User: The target is a bacterial SGNH hydrolase-type esterase domain-containing protein, possibly just one domain of it, and the binder is a nanobody.

Target sequence: MKTIICYGDSNTWGYNPVSKERHEYNSRWTTVLQRELGNDYLVIPEGLNGRTTVWEDPIELHKNGASYLPPCLESHKPVDLVVIMLGTNDLKQRFSLPEVDIAAGAGVLVDIVKKVISAREAQLLKF

Starting nanobody: DVQLQASGGGSVQAGGSLRLSCVASQNIDDFQMMGWYRQVPGSQRERVALILKSWTDYAGSVEGRFTISRDNAKNSIYLQMNNLKPEDSAVYYCRAQSSKFYWGQGTQVTVSS

Here is the predicted structure of the unmutated complex.
């Protein structure tokens, strides 16, 4: 059985921008992925509304993706794949980041995955 | 409203190849996942292949023979089917997932021995 961590933001958490509520459990894309892959995989959703790649937000506390990723990976070992779906919240006006720094933030998360669980895969689904 | 248009089906002898195409009415970066499914009359649709951005997964029965791919510029995914077998005969559907799921209309694949 292979373990997949889906590490992301409100899209991975399952936020519905129309209703402003969380999608029903069975409608969340991580739940659908688990169903499609069957018992050969364990899909672990790790979405947090507002999560950034590496940027500390002094207004929305505890949203720095780089800060939580190491303990998240340790808590779920063994991990075969990390699917990172982050970057949208790096675009908050208060950060004023150029595109190159947003891309670099995603790269830092990949490096963290390689260091913590060595020889594992990380996939960036959305930037 | 999202529309998915599947094409490329046809008849082929065993050992042959076909390439299926699925064109979306919008940017496919908007979907968390897409895939190909197939259905034989009287059976449930079964998963053939999934694609997230670059990560792919295949049903065991097609692994090594089929390849799913995407082309963002054309808003399309493809299924390259090689070394086709009679048991691959089915109606093939593409699917896209975001906050809800969408199905394309089917394209028939028929493999004769």
């Amino acid at each position: 059985m292979k373990t997949i961590i889906c590490y992301g933001d409100s899209n991975t958490w399952g936020y519905n921008p129309v209703s402003k509520e969380r999608h029903e459990y069975n409608s969340r894309w991580t739940t659908v992925l688990q169903r499609e892959l069957g018992n050969d995989y364990l899909v672990i959703p790790e979405g947090l509304n507002g999560r950034t790649t590496v940027w500390e937000d002094p207004i929305e506390l505890h949203k720095n993706g780089a800060s939580y990723l190491p303990p998240c990976l340790e808590s779920h070992k063994p991990v075969d794949l990390v699917v990172i779906m982050l970057g949208t919240n790096d675009l908050k006006q208060r950060f004023s980041l150029p595109e190159v720094d947003i891309a670099a933030g995603a790269g830092v998360l990949v490096d963290i995955v390689k260091k913590v669980i060595s020889a594992r895969e990380a996939q960036l689904l959305k930037f | 409203d999202v529309q998915l248009q599947a094409s490329g089906g046809g008849s082929v002898q065993a050992g042959g190849s076909l390439r299926l195409s699925c064109v979306a009415s919008q940017n496919i970066d908007d979907f968390q996942m897409m895939g190909w499914y197939r259905q034989v009359p009287g059976s449930q649709r079964e998963r053939v292949a999934l694609i997230l951005k670059s990560w792919t997964d295949y049903a065991g029965s097609v692994e090594g023979r089929f390849t799913i791919s995407r082309d963002n510029a054309k808003n399309s995914i493809y299924l390259q089917m090689n070394n086709l077998k009679p048991e691959d005969s089915a109606v093939y559907y593409c699917r896209a997932q975001s906050s809800k799921f969408y199905w394309g209309q089917g394209t028939q694949v028929t493999v004769s021995s």

What is the site like?

Expert: It spans helices, strands and loops of the target, with hydrophobic residues such as W29, L33, L37 and V83 alongside polar ones such as N11, E36 and Q123. Numbering is sequential along each chain, with no antibody scheme applied. Nothing here is measured: every structure and binding effect is a model's prediction. Each variant is compared with the parent, the best design so far.

User: Is the nanobody's S99N variant predicted to strengthen or weaken binding?

Expert: Predicted to strengthen it. In CDR3, serine only grazes the target's H23. Asparagine rests against H23 and hydrogen-bonds to the target backbone at N11 and W29, probably because its amide reaches farther than a hydroxyl. This becomes the parent.

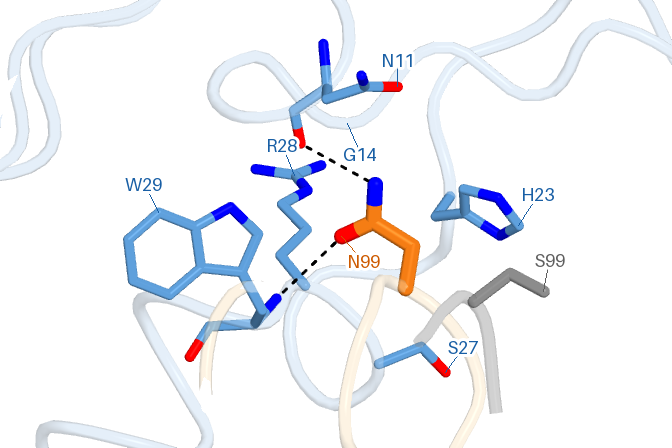
S99N near the target's N11, H23 and W29, with the old side chain gray, the new one orange and target residues blue. Only one of the repeated predictions is pictured each time, with dashes for its possible hydrogen bonds; a bond that most other predictions lack is treated as absent in the text.

User: If W55S were adopted, would it be worth keeping?

Expert: No, predicted binding declines sharply. This CDR2 tryptophan lies against the target's I4, L37, Y41 and L81, and with serine no reliable complex emerges. A small hydroxyl presumably cannot cover that hydrophobic patch.

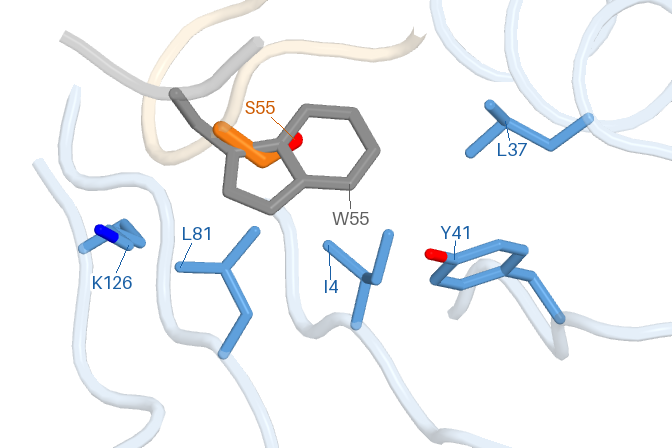
W55S laid onto the parent's pose, with the target's I4, L37, Y41 and L81.

User: Is binding diminished in the Q32N variant?

Expert: No, it is predicted to be enhanced. The shorter CDR1 side chain keeps glutamine's contacts with the target's W29 and M85 and adds a hydrogen bond to N11, suggesting a better-placed amide. The binder's L52 also gains contact with the target's V83. The change is kept.

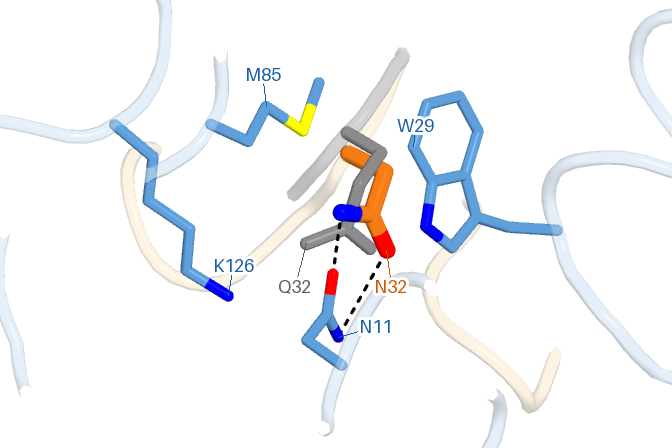
Q32N beside the target's N11, W29 and M85.

User: Are L52F and S54G together predicted to strengthen or weaken binding?

Expert: To weaken it greatly, leaving the binding mode uncertain. In the parent's CDR2, L52 nestles against the target's L33 and V83, while S54 hydrogen-bonds to its Q123. A ring may crowd the former site and glycine removes the hydroxyl, but this variant cannot separate those effects.

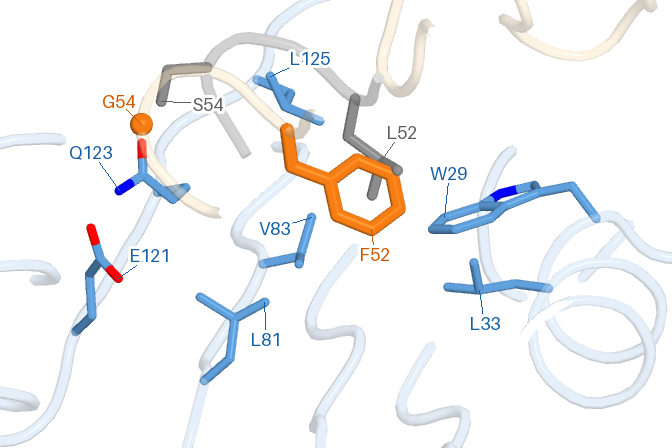
L52F and S54G with the target's L33, V83 and Q123.

User: Would D29N with K53I be worth keeping?

Expert: Yes, predicted binding improves, and both carry forward. In CDR1, D29 brushes the target's K126 and F127, whereas N29 brushes only K126. In CDR2, isoleucine contacts the target's L125 as lysine does. A nonpolar side chain plausibly suits that leucine better, but the contacts shift little and neither change can be credited alone.

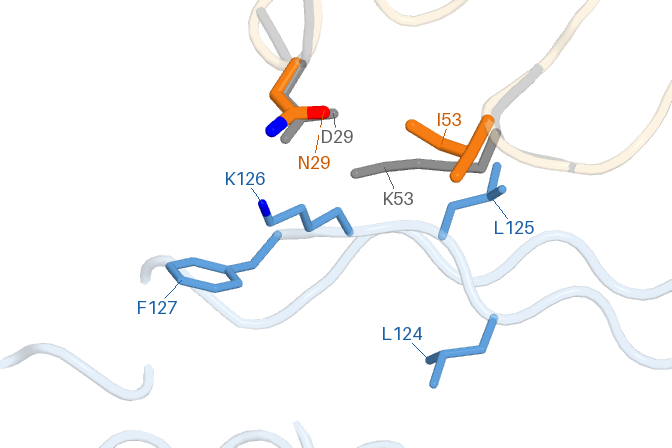
D29N and K53I near the target's L124, L125, K126 and F127.

User: Is binding diminished in the L50G variant?

Expert: Yes, severely, by prediction. In the parent, this CDR2 leucine only skims the target's L33 and L37, yet glycine yields no dependable pose. Such light contact does not explain the loss; leucine may help hold CDR2 in shape.

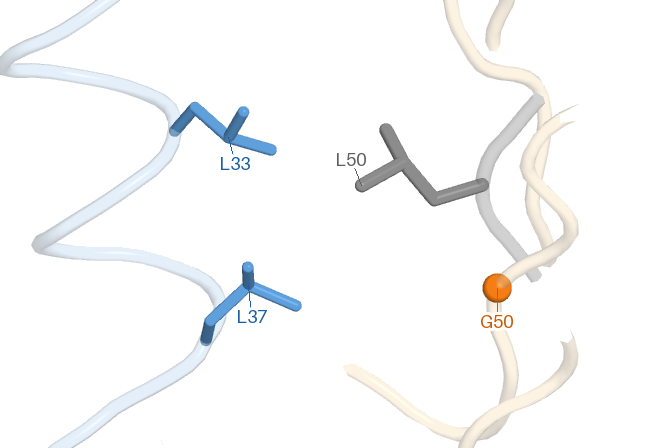
L50G beside the target's L33 and L37.

User: Is S98I predicted to strengthen or weaken binding?

Expert: Predicted to weaken it substantially. The CDR3 serine lightly touches the target's S27 and W29, while isoleucine just reaches N11. The binder's Q97 gains contact with the target's W29. These small shifts leave the drop unexplained, though a bulky, branched residue might strain the loop.

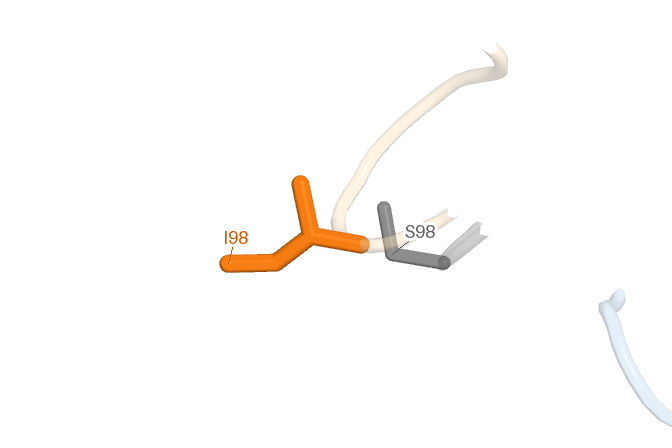
S98I, with no target residue close enough to be drawn.

User: If N99K were adopted, would it be worth keeping?

Expert: No, computed binding falls steeply, with no trustworthy pose. Asparagine bonds to the target backbone at N11 and W29 and leans on H23. Lysine is longer, charged and unable to accept a hydrogen bond, so it probably cannot reproduce that fit.

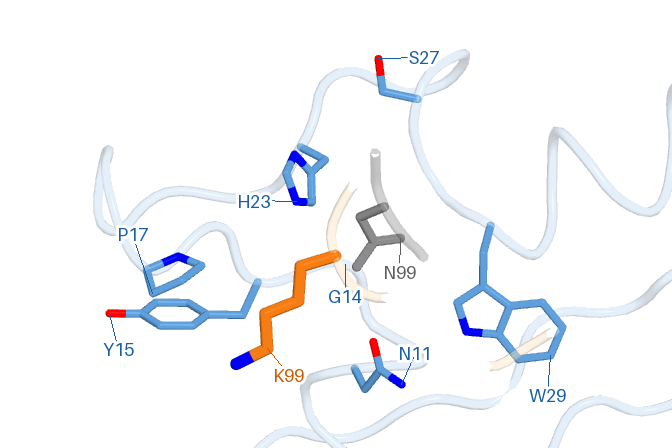
N99K among the target's N11, H23 and W29.

User: Is binding diminished with R95Q and N99Q together?

Expert: Yes, it is predicted to be greatly diminished. In CDR3, R95 forms a salt bridge with the target's E36, but Q95 makes no lasting contact. Q99 sits against the target's P17, giving up asparagine's backbone bonds and H23 contact.

Elsewhere, the binder's Q97 and F101 gain contact with the target's W29 and V32 respectively, and the binder's W55 loses contact with the target's Q123. The lost polar interactions are a likely cause, though the blame cannot be divided between the changes.

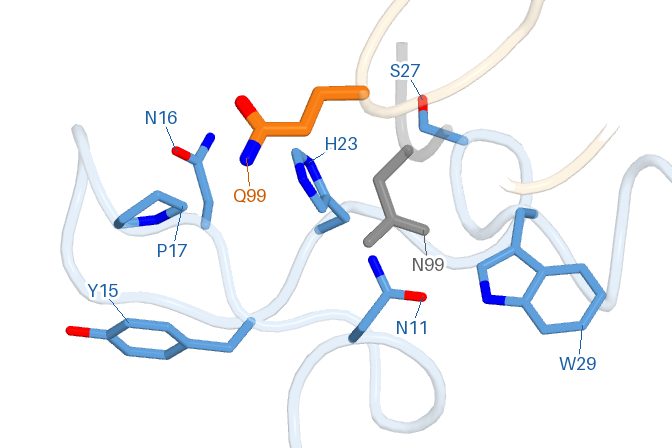
N99Q near the target's N11, P17, H23 and W29.

User: Is L52R predicted to strengthen or weaken binding?

Expert: To weaken it drastically, with no convincing complex. Leucine sits against the target's L33 and V83, where a long, charged side chain would probably fit poorly and be costly to bury.

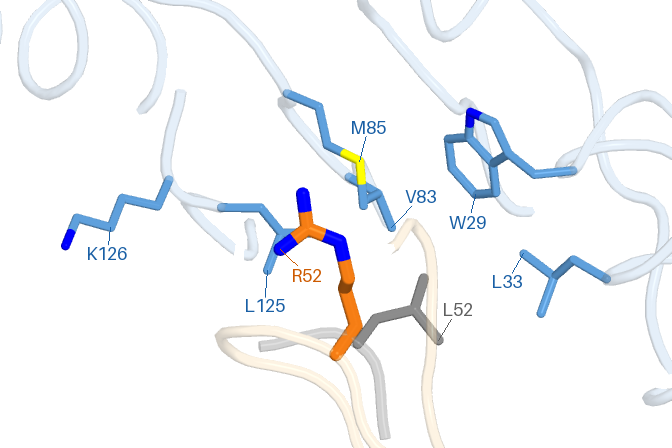
L52R laid onto the parent's pose, with the target's W29, L33 and V83.

User: Would M33L with I53V be worth keeping?

Expert: No, modelled binding declines heavily and the pose becomes unreliable. In CDR1, M33 contacts the target's V32 and L33, and in CDR2, I53 contacts its L125. Both replacements stay hydrophobic but have less reach, which may loosen the fit. Either or both could be responsible.

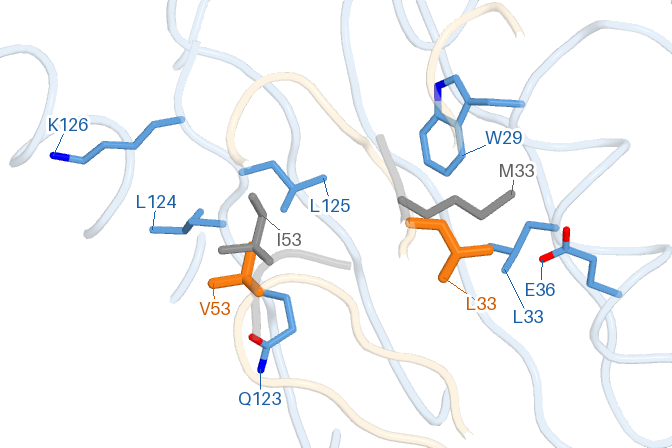
M33L and I53V with the target's W29, L33 and L125.

User: Is binding diminished in the L50V variant?

Expert: Yes, the predicted loss is large. Valine gives no settled pose, although the leucine it replaces is only at the fringe of the target's L33 and L37. Hydrophobicity alone seems insufficient here.

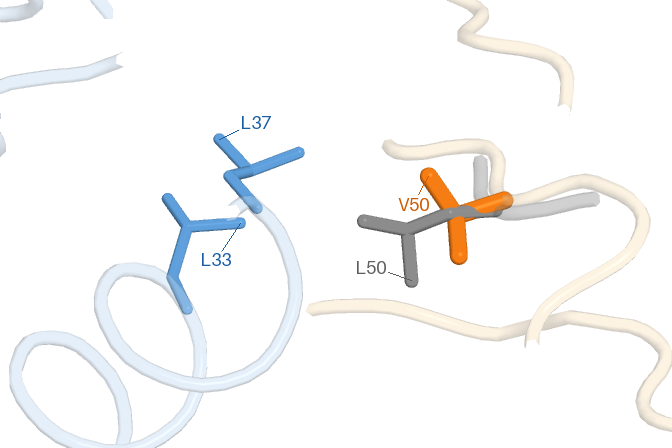
L50V beside the target's L33 and L37.

User: Is L50D predicted to strengthen or weaken binding?

Expert: Predicted to weaken it greatly, again without a reliable pose. A carboxylate is a poor neighbor for the target's L33 and L37. Since glycine and valine also fare badly, however, losing leucine's shape is the simpler inference.

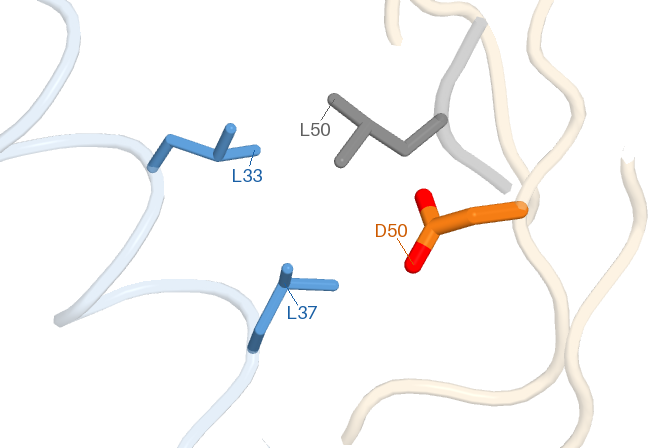
L50D next to the target's L33 and L37.

User: If L52M were adopted, would it be worth keeping?

Expert: No, predicted binding drops sharply and the placement is uncertain. Methionine is nonpolar and close in size, but unbranched and more flexible. The surface formed by the target's L33 and V83 appears to favor leucine's compact fork.

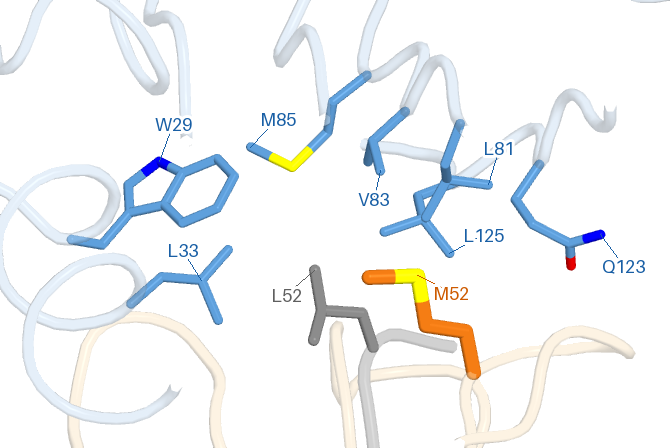
L52M among the target's L33, V83 and M85.

User: Is binding diminished with L50K and N99H together?

Expert: Yes, greatly, in the prediction, and no credible pose remains. Lysine puts a charge where leucine skirts the target's L33 and L37. Histidine puts a ring where asparagine contacts the target's H23 and bonds to its backbone. Both positions are already sensitive, so either change might account for this.

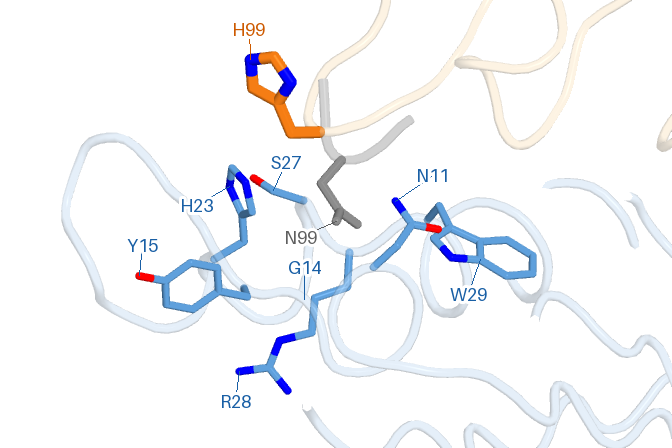
N99H laid onto the parent's pose, with the target's N11, H23 and W29.

User: Is L52F alone predicted to strengthen or weaken binding?

Expert: To weaken it severely, with no dependable complex. This change could therefore explain the earlier result with S54G, whose own effect stays unknown. Along with arginine and methionine, it suggests that the fit against the target's L33 and V83 depends on leucine's shape.

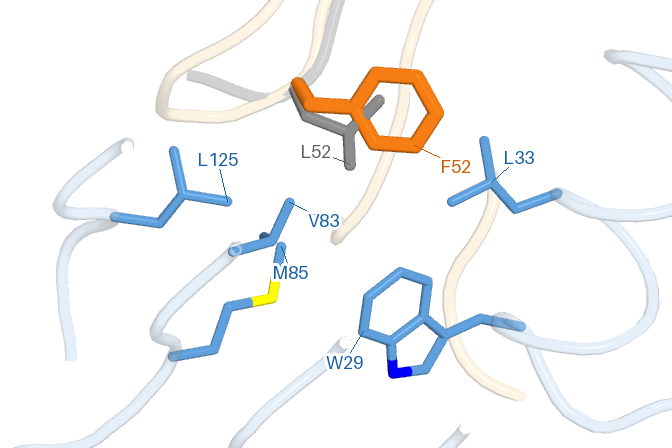
L52F laid onto the parent's pose, with the target's L33, V83 and M85.

User: Would M33F with K100T be worth keeping?

Expert: Yes, predicted binding improves, and both are kept. In CDR1, phenylalanine retains methionine's contacts with the target's V32 and L33 and also reaches W29. Neither lysine nor threonine at CDR3 position 100 makes steady target contact. The gain comes even though the binder's R47 loses a salt bridge with the target's E36. Broader hydrophobic coverage by the ring is a plausible reason, but the pair leaves that unproven.

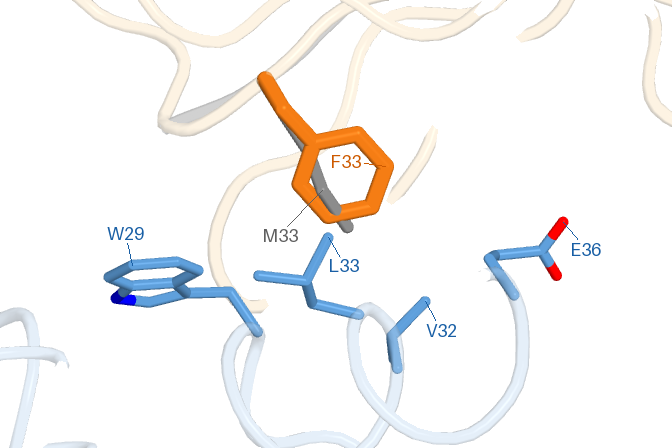
M33F with the target's W29, V32, L33 and E36.

User: Which design is best overall?

Expert: The one carrying D29N, Q32N, M33F, K53I, S99N and K100T. It is predicted to bind far better than the starting nanobody, with a confidently modelled interface.

Final sequence: DVQLQASGGGSVQAGGSLRLSCVASQNINDFNFMGWYRQVPGSQRERVALILISWTDYAGSVEGRFTISRDNAKNSIYLQMNNLKPEDSAVYYCRAQSNTFYWGQGTQVTVSS

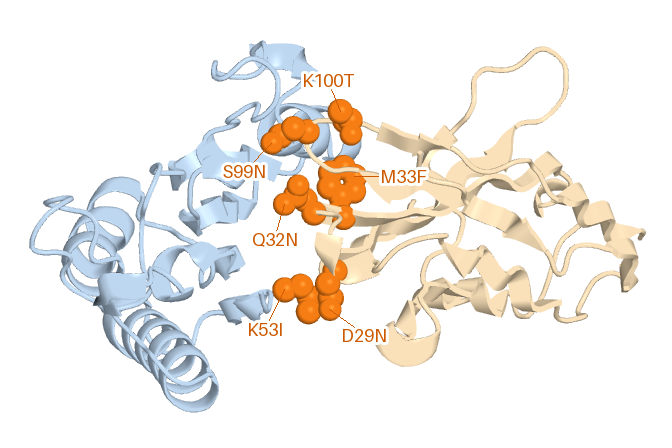
The whole final complex, with the target pale blue, the binder pale orange and side chains that differ from the start as orange spheres.

User: What does this target want from a binder?

Expert: The predictions favor closely fitted hydrophobic side chains. The binder's W55 covers the target's I4, L37, Y41 and L81, and leucine at 52 suits the target's L33 and V83. Leucine at 50 also matters despite little direct contact. The binder's F33 meets the target's W29, V32 and L33, and its I53 meets L124 and L125, though each arrives only as part of a pair.

They also favor short amides at binder positions 32 and 99, bonding to the target's N11 and, from 99, to the backbone of W29. The binder's R95 forms a salt bridge with the target's E36, which framework residues Y37 and R47 also hydrogen-bond to. The binder's S54 and D57 bond to the target's Q123 and Y41 respectively, though none of these polar supports is changed alone.

The predictions argue against shrinking the binder's W55 to serine, replacing L50 or L52 even with similar hydrophobic residues, putting isoleucine at 98, or placing larger side chains such as lysine at 99.